The target is large ribosomal subunit protein eL30 from the Asgard group.

Target sequence: MSSKEEAVNLEKALRITLKTGKVIIGSKRSLKAIKKGQLRMIIKANNCPKRISSDIDKYCNEFEPKIDVYDFKGSSWDLGFLCGKPYMISVLGIVSAGDSEITKLIRG

Starting antibody Fv, with each chain numbered sequentially: VH: EVQLVESGGGLVQPGGSLRLSCAASGFTLDDYHIHWVRQAPGKGLEWVASISPLYDITYYADSVKGRFTISADTSKNTAYLQMNSLRAEDTAVYYCARDLSSSGSSGYFGYWGQGTLVTVSS VL: DIQMTQSPSSLSASVGDRVTITCRASQSIDDYLAWYQQKPGKAPKLLIYSADSLQSGVPSRFSGSRSGTDFTLTISSLQPEDFATYYCQQSEIIPLTFGEGTKVEIK

Here is the predicted structure of the unmutated complex.
């Protein structure tokens, strides 16, 4: 799948998840949610700070249930834009995909 | 070697227009944010605009919104800043910058061109 | 908008001195802070990103640190080539904003 095809599919799935599902925005909130077993998936922007990215990978491997981690090719600016926010998003936690197939689309 | 070369600066009257070019080499334009940062003579740095060519998303400082347009032509590996309705306060050296590598961050200006001077004067 | 307050505006120091420049953000910016060096007539050069990460090719005498919203650039042993103006810049929130600069003069 080309980078442009992936971006289009992800944008569509995110819009559906935001309307019909539930997300957690931010690294601190997402890390807490991992520990509580609340997340089905985590999306990391390509510029996510190394320390935060390492913590996510560690927690996702150490806590149950196992959580899919997706390395988004876009930056935190792009992820924020795709989520309809005026601010950057480095880490997005997916609690519920809603009607989207986002968990199936993101196999990285 | 990553290189950015700005061109298109010059003297223009208030209300006029100018298009700056940023020719990139040593990397694929699609993979990185491209930024324009300006510096008025004897003053500090001011961010102007950014583009994510992969997603075709653009960002602007309030001082230039509605007047400036950032764009990219990935087939030419070149970014542009179209400047309309120019004002005296737009006088500055305009730098093109590539965002830092994908492993580092977004909004950090990792590689810079030499700059091109834009003078807006009656 | 996030205001970046940089201090001092200028300083003079001798070769070998330890130099410290500070930058305060008007609100939390996490670690989204960079330091740049600019010599007269030249484009800025990235030194530090993400508050404390050293850019490739930058001498190890440069380091960055954070305490809350206060950020520090340290030059452990000032060299003649370090004569320049230094800027901090936050990348947490649009619009991206710079400090006003610190001019470092070698005695």
């Amino acid at each position: 799948m080309s980078s442009k095809e992936e971006a289009v599919n992800l944008e569509k799935a995110l819009r559906i998840t935001l309307k019909t599902g539930k997300v957690i925005i931010g690294s601190k909130r997402s890390l807490k949610a991992i520990k509580k077993g609340q997340l089905r998936m985590i999306i990391k922007a390509n510029n996510c700070p190394k320390r935060i990215s390492s913590d996510i990978d560690k927690y996702c491997n150490e806590f149950e249930p196992k959580i899919d981690v997706y390395d988004f090719k876009g930056s935190s600016w792009d992820l924020g834009f795709l989520c309809g926010k005026p601010y950057m998003i480095s880490v997005l936690g997916i609690v519920s995909a809603g009607d989207s197939e986002i968990t199936k689309l993101i196999r990285g | 070697e990553v290189q950015l070369v700005e061109s298109g600066g010059g003297l223009v009257q208030p209300g006029g227009s100018l298009r700056l070019s940023c020719a990139a080499s040593g990397f694929t334009l699609d993979d990185y944010h491209i930024h324009w940062v300006r510096q008025a003579p004897g003053k500090g740095l001011e961010w102007v605009a950014s583009i994510s060519p992969l997603y075709d998303i653009t960002y602007y400082a309030d001082s230039v919104k509605g007047r400036f347009t950032i764009s990219a032509d990935t087939s030419k590996n070149t970014a542009y800043l179209q400047m309309n309705s120019l004002r005296a306060e737009d006088t500055a050296v305009y730098y093109c910058a590539r965002d830092l590598s994908s492993s580092g961050s977004s909004g950090y200006f990792g590689y810079w061109g030499q700059g091109t001077l834009v003078t807006v004067s009656s | 908008d996030i205001q970046m307050t940089q201090s001092p505006s200028s300083l003079s120091a001798s070769v070998g001195d330890r130099v410290t420049i500070t930058c305060r953000a008007s609100q939390s910016i996490d670690d989204y802070l960079a330091w740049y060096q600019q010599k007269p007539g030249k484009a800025p050069k990235l030194l530090i990103y993400s508050a404390d990460s050293l850019q490739s090719g930058v001498p190890s005498r440069f380091s960055g640190s954070r305490s809350g919203t206060d950020f520090t650039l340290t030059i452990s042993s000032l060299q003649p080539e370090d004569f320049a103006t230094y800027y901090c810049q936050q990348s947490e929130i649009i619009p991206l904003t710079f400090g006003e600069g610190t001019k470092v003069e070698i005695k």

All structures and binding outcomes here are computed, not measured.

## Round 1: Heavy-chain 105 and 106

With heavy-chain S105Y and S106A in place, the modeled binder appears to outbind the starting design. In CDR-H3, Ser105 only grazes the target's Asn47, whereas Tyr105 forms a backbone-to-backbone hydrogen bond with Asn46. Ala106 keeps the packing on Asn47 and adds Ser75. A closer fit to these target loops may explain the gain, though neither swap is isolated. Both carry forward.

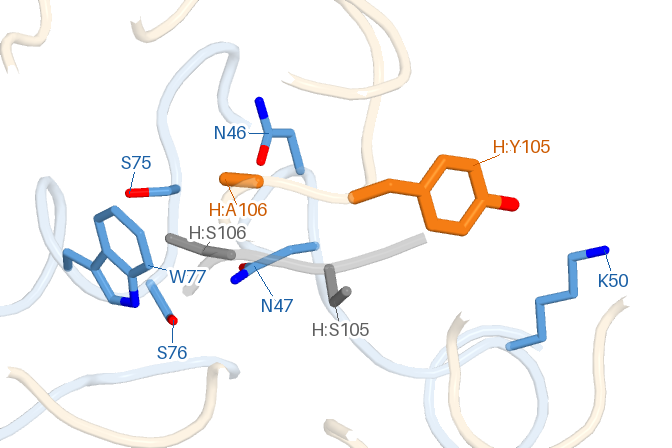
Heavy-chain S105Y and S106A near target Asn46, Asn47 and Ser75, with old side chains gray, new ones orange and target residues blue. Here and below, any dashes link polar atoms that lie close in one sampled model; some don't hold up in repeat predictions, and the text doesn't count them.

## Round 2: Heavy-chain 59, light-chain 93

Following heavy-chain Y59V and light-chain I93K, the binder is predicted to bind far less tightly, and no reliable pose emerges. Tyr59, in CDR-H2, packs against the target's Trp77 and hydrogen-bonds to Asp78 and the backbone of both residues. Valine has neither the reach nor the hydroxyl for this. Lysine also puts a charge where CDR-L3's Ile93 rests on target Met88, so either swap could be responsible. Both are dropped.

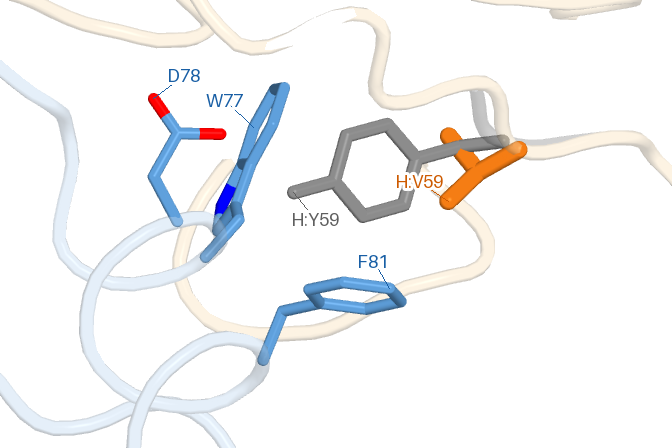
Heavy-chain Y59V, overlaid on the earlier pose, near target Trp77, Asp78 and Phe81.

## Round 3: Heavy-chain 57, light-chain 49

When heavy-chain I57V and light-chain Y49P are modeled, the complex is greatly destabilized, leaving its pose uncertain. Ile57 of CDR-H2 lies against the target's helical Asp78, Phe81 and Leu82, and valine offers less hydrophobic surface. Tyr49 has no lasting target contact, but proline could distort the framework there. Neither swap is kept.

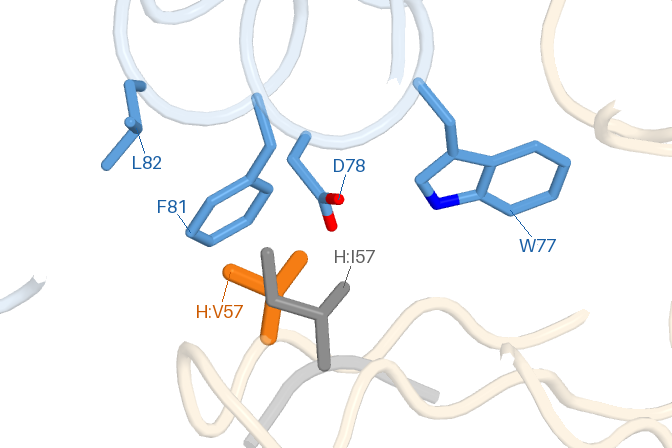
Heavy-chain I57V beside target Asp78, Phe81 and Leu82.

## Round 4: Light-chain 91 and 92

Carrying light-chain S91D and E92W, the binder underperforms the running best in predicted binding. Ser91's backbone hydrogen bond to the target's Trp77 disappears, and Trp92 merely brushes Met88. Aspartate may be poorly suited to this largely nonpolar patch, while the larger ring finds no useful packing. The pair is dropped.

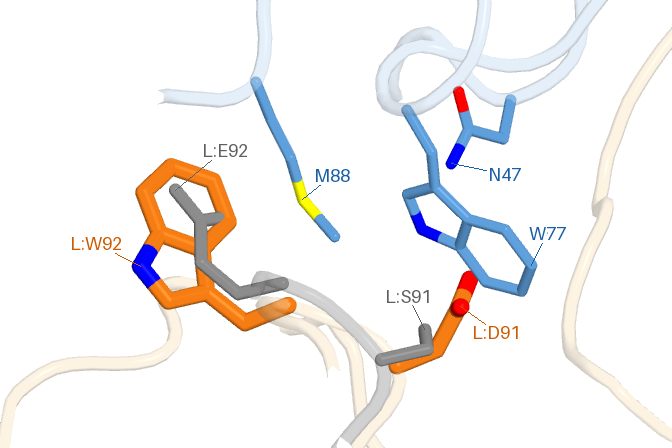
Light-chain S91D and E92W near target Asn47, Trp77 and Met88.

## Round 5: Heavy-chain 105, light-chain 49

Upon heavy-chain Y105N and light-chain Y49A, the modeled complex forms less readily. Asn105 loses the backbone hydrogen bond to the target's Asn46, while position 49 still makes no sustained contact. Tyrosine may hold CDR-H3 in a better position, although an indirect framework effect remains possible. Both swaps are discarded.

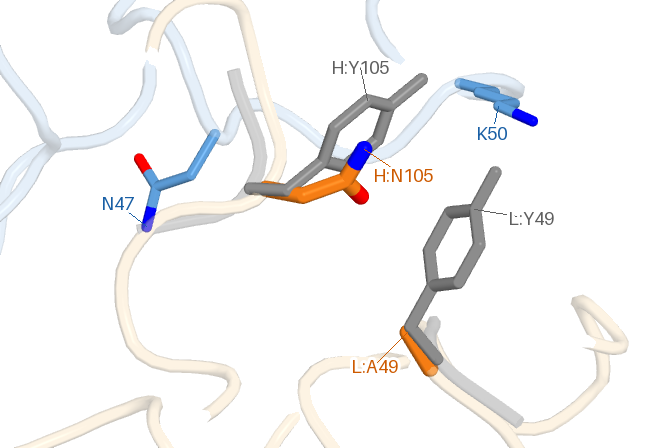
Heavy-chain Y105N and light-chain Y49A, with target Asn47 and Lys50.

## Round 6: Heavy-chain 52, light-chain 96

From what the model says, heavy-chain S52F with light-chain L96F likely enhances binding greatly. In CDR-H2, Phe52 trades serine's hydrogen bond to the target's Asp78 for packing across Lys73, Gly74 and Asp78. In CDR-L3, Phe96 meets target Trp77 as leucine does, now ring against ring, and light-chain Glu92 gains a backbone hydrogen bond to Trp77. Broader packing plausibly outweighs the lost polar contacts, but the credit cannot be divided. Both join the running best.

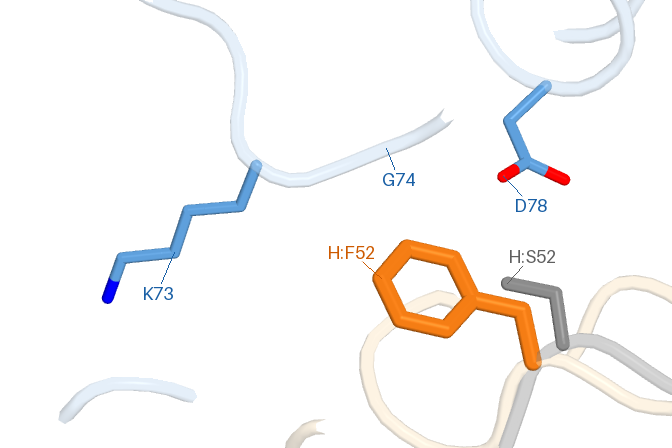
Heavy-chain S52F against target Lys73, Gly74 and Asp78.

## Round 7: Heavy-chain 55, light-chain 32

With heavy-chain Y55L and light-chain Y32I, the modeled binder appears to underperform the running best. Leu55 preserves CDR-H2's packing on the target's Ala7, Phe72 and Leu82. In CDR-L1, Ile32 keeps target Pro49 but loses tyrosine's packing on Asn47 and its hydrogen bond to that residue's backbone. This makes position 32 the likelier cause. Neither swap stays.

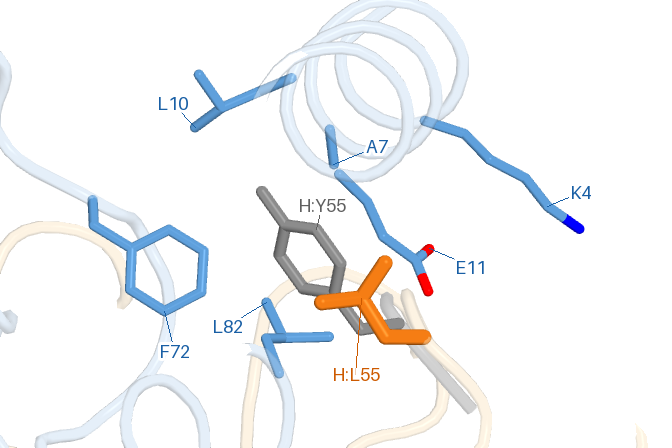
Heavy-chain Y55L near target Ala7, Phe72 and Leu82.

## Round 8: Light-chain 91

Following light-chain S91L, the binder is predicted to bind more tightly. Ser91 by now has little contact with the target's Trp77, and Leu91 restores the backbone hydrogen bond. Since the bond uses the main chain, leucine probably helps by seating CDR-L3. Heavy-chain Leu54 and Tyr55 also gain packing on target Lys4 and Glu11, respectively, while some contacts around Trp77 and Met88 lapse. The swap carries forward.

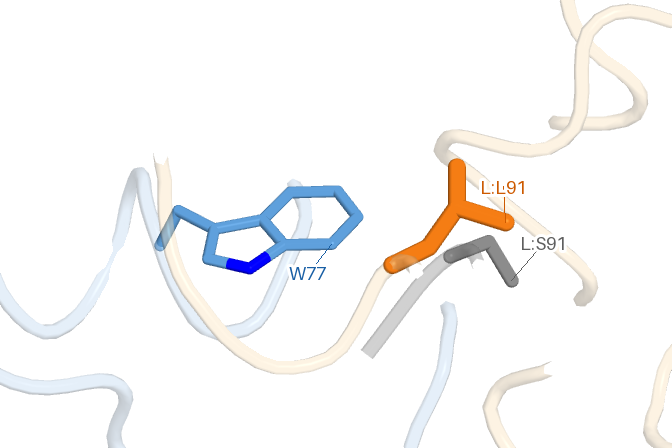
Light-chain S91L beside target Trp77.

## Round 9: Heavy-chain 101

When heavy-chain S101G is modeled, the complex is destabilized. Ser101's backbone hydrogen bond to the target's Asn46 is lost, as is the one from heavy-chain Gly104 to target Lys50. Glycine may leave CDR-H3 too flexible to maintain them. Serine stays.

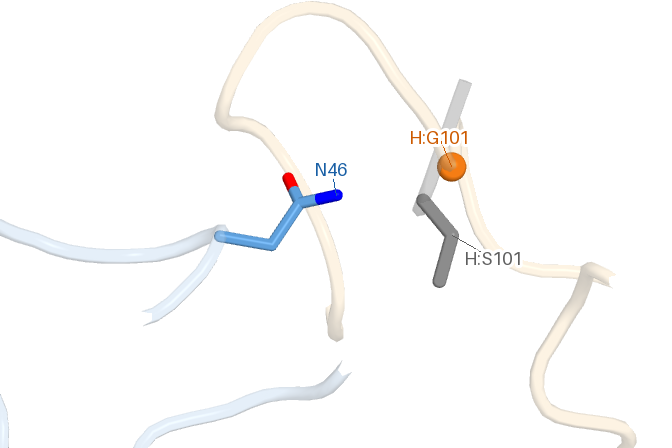
Heavy-chain S101G beside target Asn46.

## Round 10: Heavy-chain 101

The binder carrying heavy-chain S101Y falls short of the running best in predicted binding. Tyr101 has no consistent target contact, and the loop's hydrogen bonds rearrange: heavy-chain Ser102 and Gly104 pick up the target's Asn46 while Ala106 loses it. The bulky ring seems to push CDR-H3 into a less favorable shape. The swap is dropped.

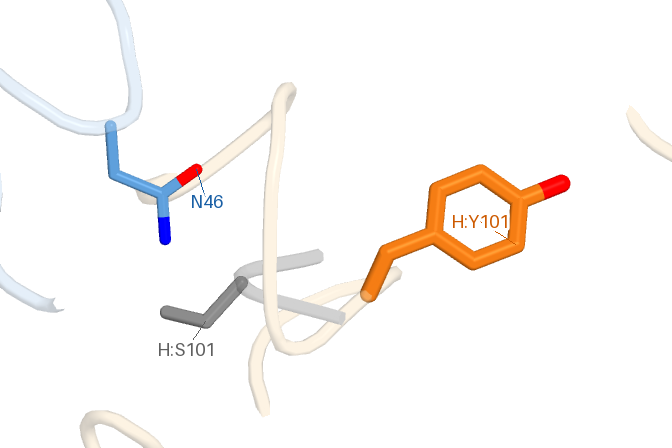
Heavy-chain S101Y with target Asn46.

## Round 11: Heavy-chain 55, light-chain 91

Upon heavy-chain Y55F and light-chain L91V, the computed complex forms less readily. Phe55 keeps most of tyrosine's packing but exchanges the target's Glu11 for Leu10. Val91 loses the backbone hydrogen bond to target Trp77, perhaps because its shorter, branched side chain seats the loop differently. Either change could contribute, and neither is kept.

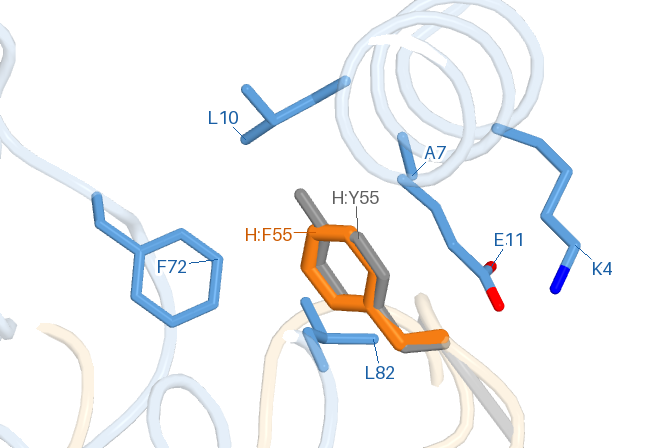
Heavy-chain Y55F near target Ala7, Leu10, Glu11, Phe72 and Leu82.

## Round 12: Heavy-chain 101

According to the model, heavy-chain S101T likely has little effect on binding. Threonine preserves the backbone hydrogen bond to the target's Asn46. Taken with the glycine and tyrosine results, this suggests that a small hydroxyl-bearing side chain supports the loop's shape. The running best retains serine.

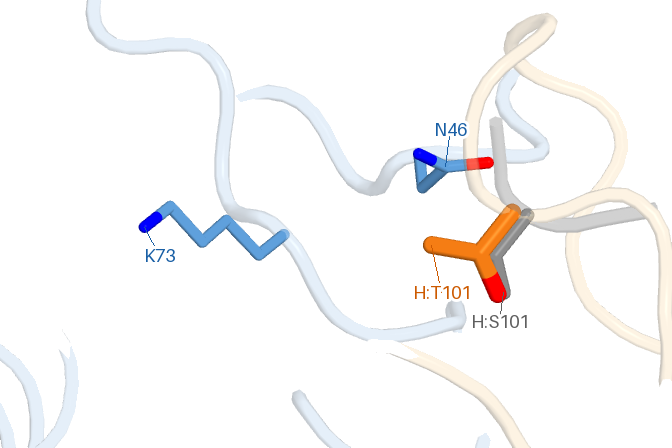
Heavy-chain S101T with target Asn46 and Lys73.

## Round 13: Light-chain 32 and 96

With light-chain Y32G and F96M in place, the binder is predicted to bind more weakly than the running best. Gly32 gives up tyrosine's hydrogen bond to the target's Asn47 backbone and its packing on Asn47, Pro49 and Met88. Met96 still meets target Trp77, though without a ring. The emptied space at 32 is the more obvious cost, but it is not isolated. Both swaps are dropped.

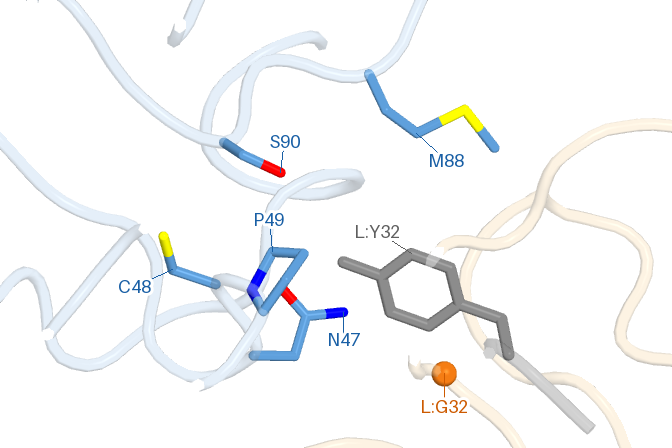
Light-chain Y32G near target Asn47, Pro49 and Met88.

## Round 14: Heavy-chain 105, light-chain 91

Following heavy-chain Y105S and light-chain L91S, both returns to the starting residue, the binder is predicted to bind far less tightly. Ser105 loses the backbone hydrogen bond to the target's Asn46 and the packing on Lys50, while Ser91 loses the bond to Trp77. Heavy-chain Ser101 and Gly104 also give up their existing bonds, though Gly104 finds Asn46. The larger side chains probably help position both loops, and they stay.

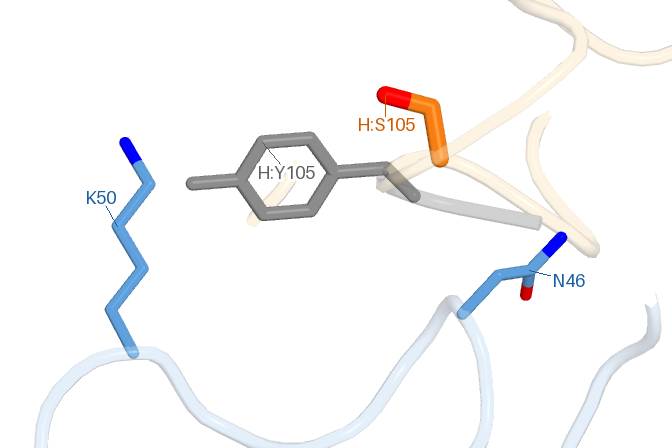
Heavy-chain Y105S near target Asn46 and Lys50.

## Round 15: Heavy-chain 104, light-chain 30

When heavy-chain G104D and light-chain D30E are modeled, the complex is destabilized. Asp104 loses glycine's backbone hydrogen bond to the target's Lys50, and heavy-chain residues 101, 105 and 106 lose theirs to Asn46. The loop may need a backbone shape that glycine allows. In CDR-L1, Glu30 keeps aspartate's charge but loses its salt bridge to target Arg51. Neither swap is kept.

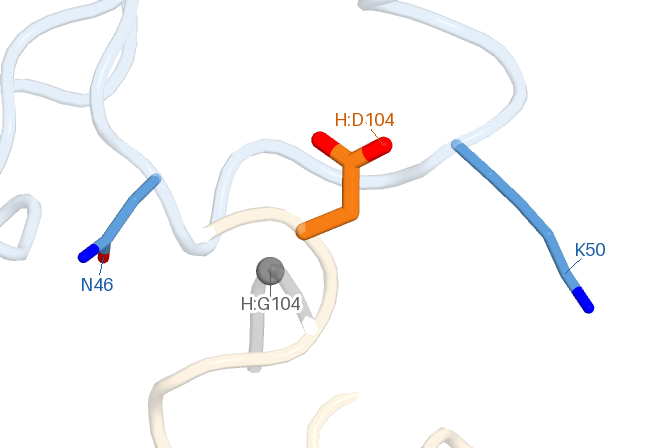
Heavy-chain G104D near target Asn46 and Lys50.

## What the predictions favor

The best design overall comes from round 8 and is predicted to bind far better than the start, with a confidently modeled interface. It carries heavy-chain S52F, S105Y and S106A and light-chain S91L and L96F.

Final sequence: VH: EVQLVESGGGLVQPGGSLRLSCAASGFTLDDYHIHWVRQAPGKGLEWVASIFPLYDITYYADSVKGRFTISADTSKNTAYLQMNSLRAEDTAVYYCARDLSSSGYAGYFGYWGQGTLVTVSS VL: DIQMTQSPSSLSASVGDRVTITCRASQSIDDYLAWYQQKPGKAPKLLIYSADSLQSGVPSRFSGSRSGTDFTLTISSLQPEDFATYYCQQLEIIPFTFGEGTKVEIK

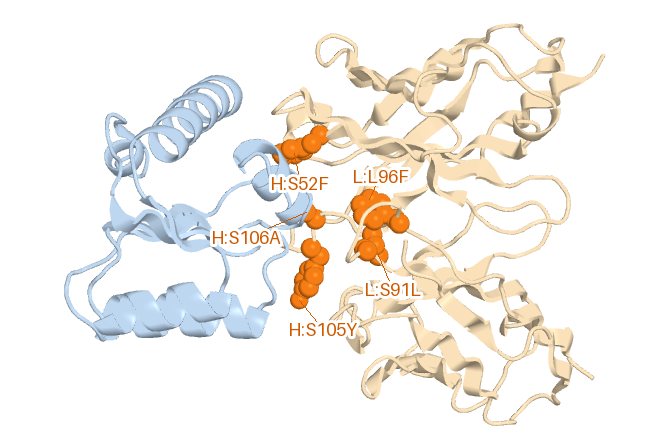
The final complex, with the target pale blue, the binder pale orange and side chains that differ from the start as orange spheres.

The predictions favor aromatic and hydrophobic side chains around the target's Trp77 and Asp78, supported by hydrogen bonds. On the heavy chain, Tyr59 supplies both a ring and a hydroxyl, Phe52 covers target Lys73 and Gly74, and Tyr55 and Ile57 cover the patch around Phe72, Phe81 and Leu82. On the light chain, Ile94 and Phe96 pack against target Trp77, while Leu91 bonds to it through the backbone.

At the target's Asn46 and Lys50, the predictions favor a CDR-H3 shaped for backbone hydrogen bonds, with serine or threonine at heavy-chain 101, glycine at 104, tyrosine at 105 and alanine at 106. Nearby, light-chain Tyr32 engages target Asn47 and Pro49, and light-chain Asp30 pairs with Arg51.

The predictions disfavor glycine or a bulky ring at heavy-chain 101. They also caution against shrinking the contacting tyrosines, placing charge at light-chain 91 or 93, or putting proline at light-chain 49, although that evidence comes from paired swaps.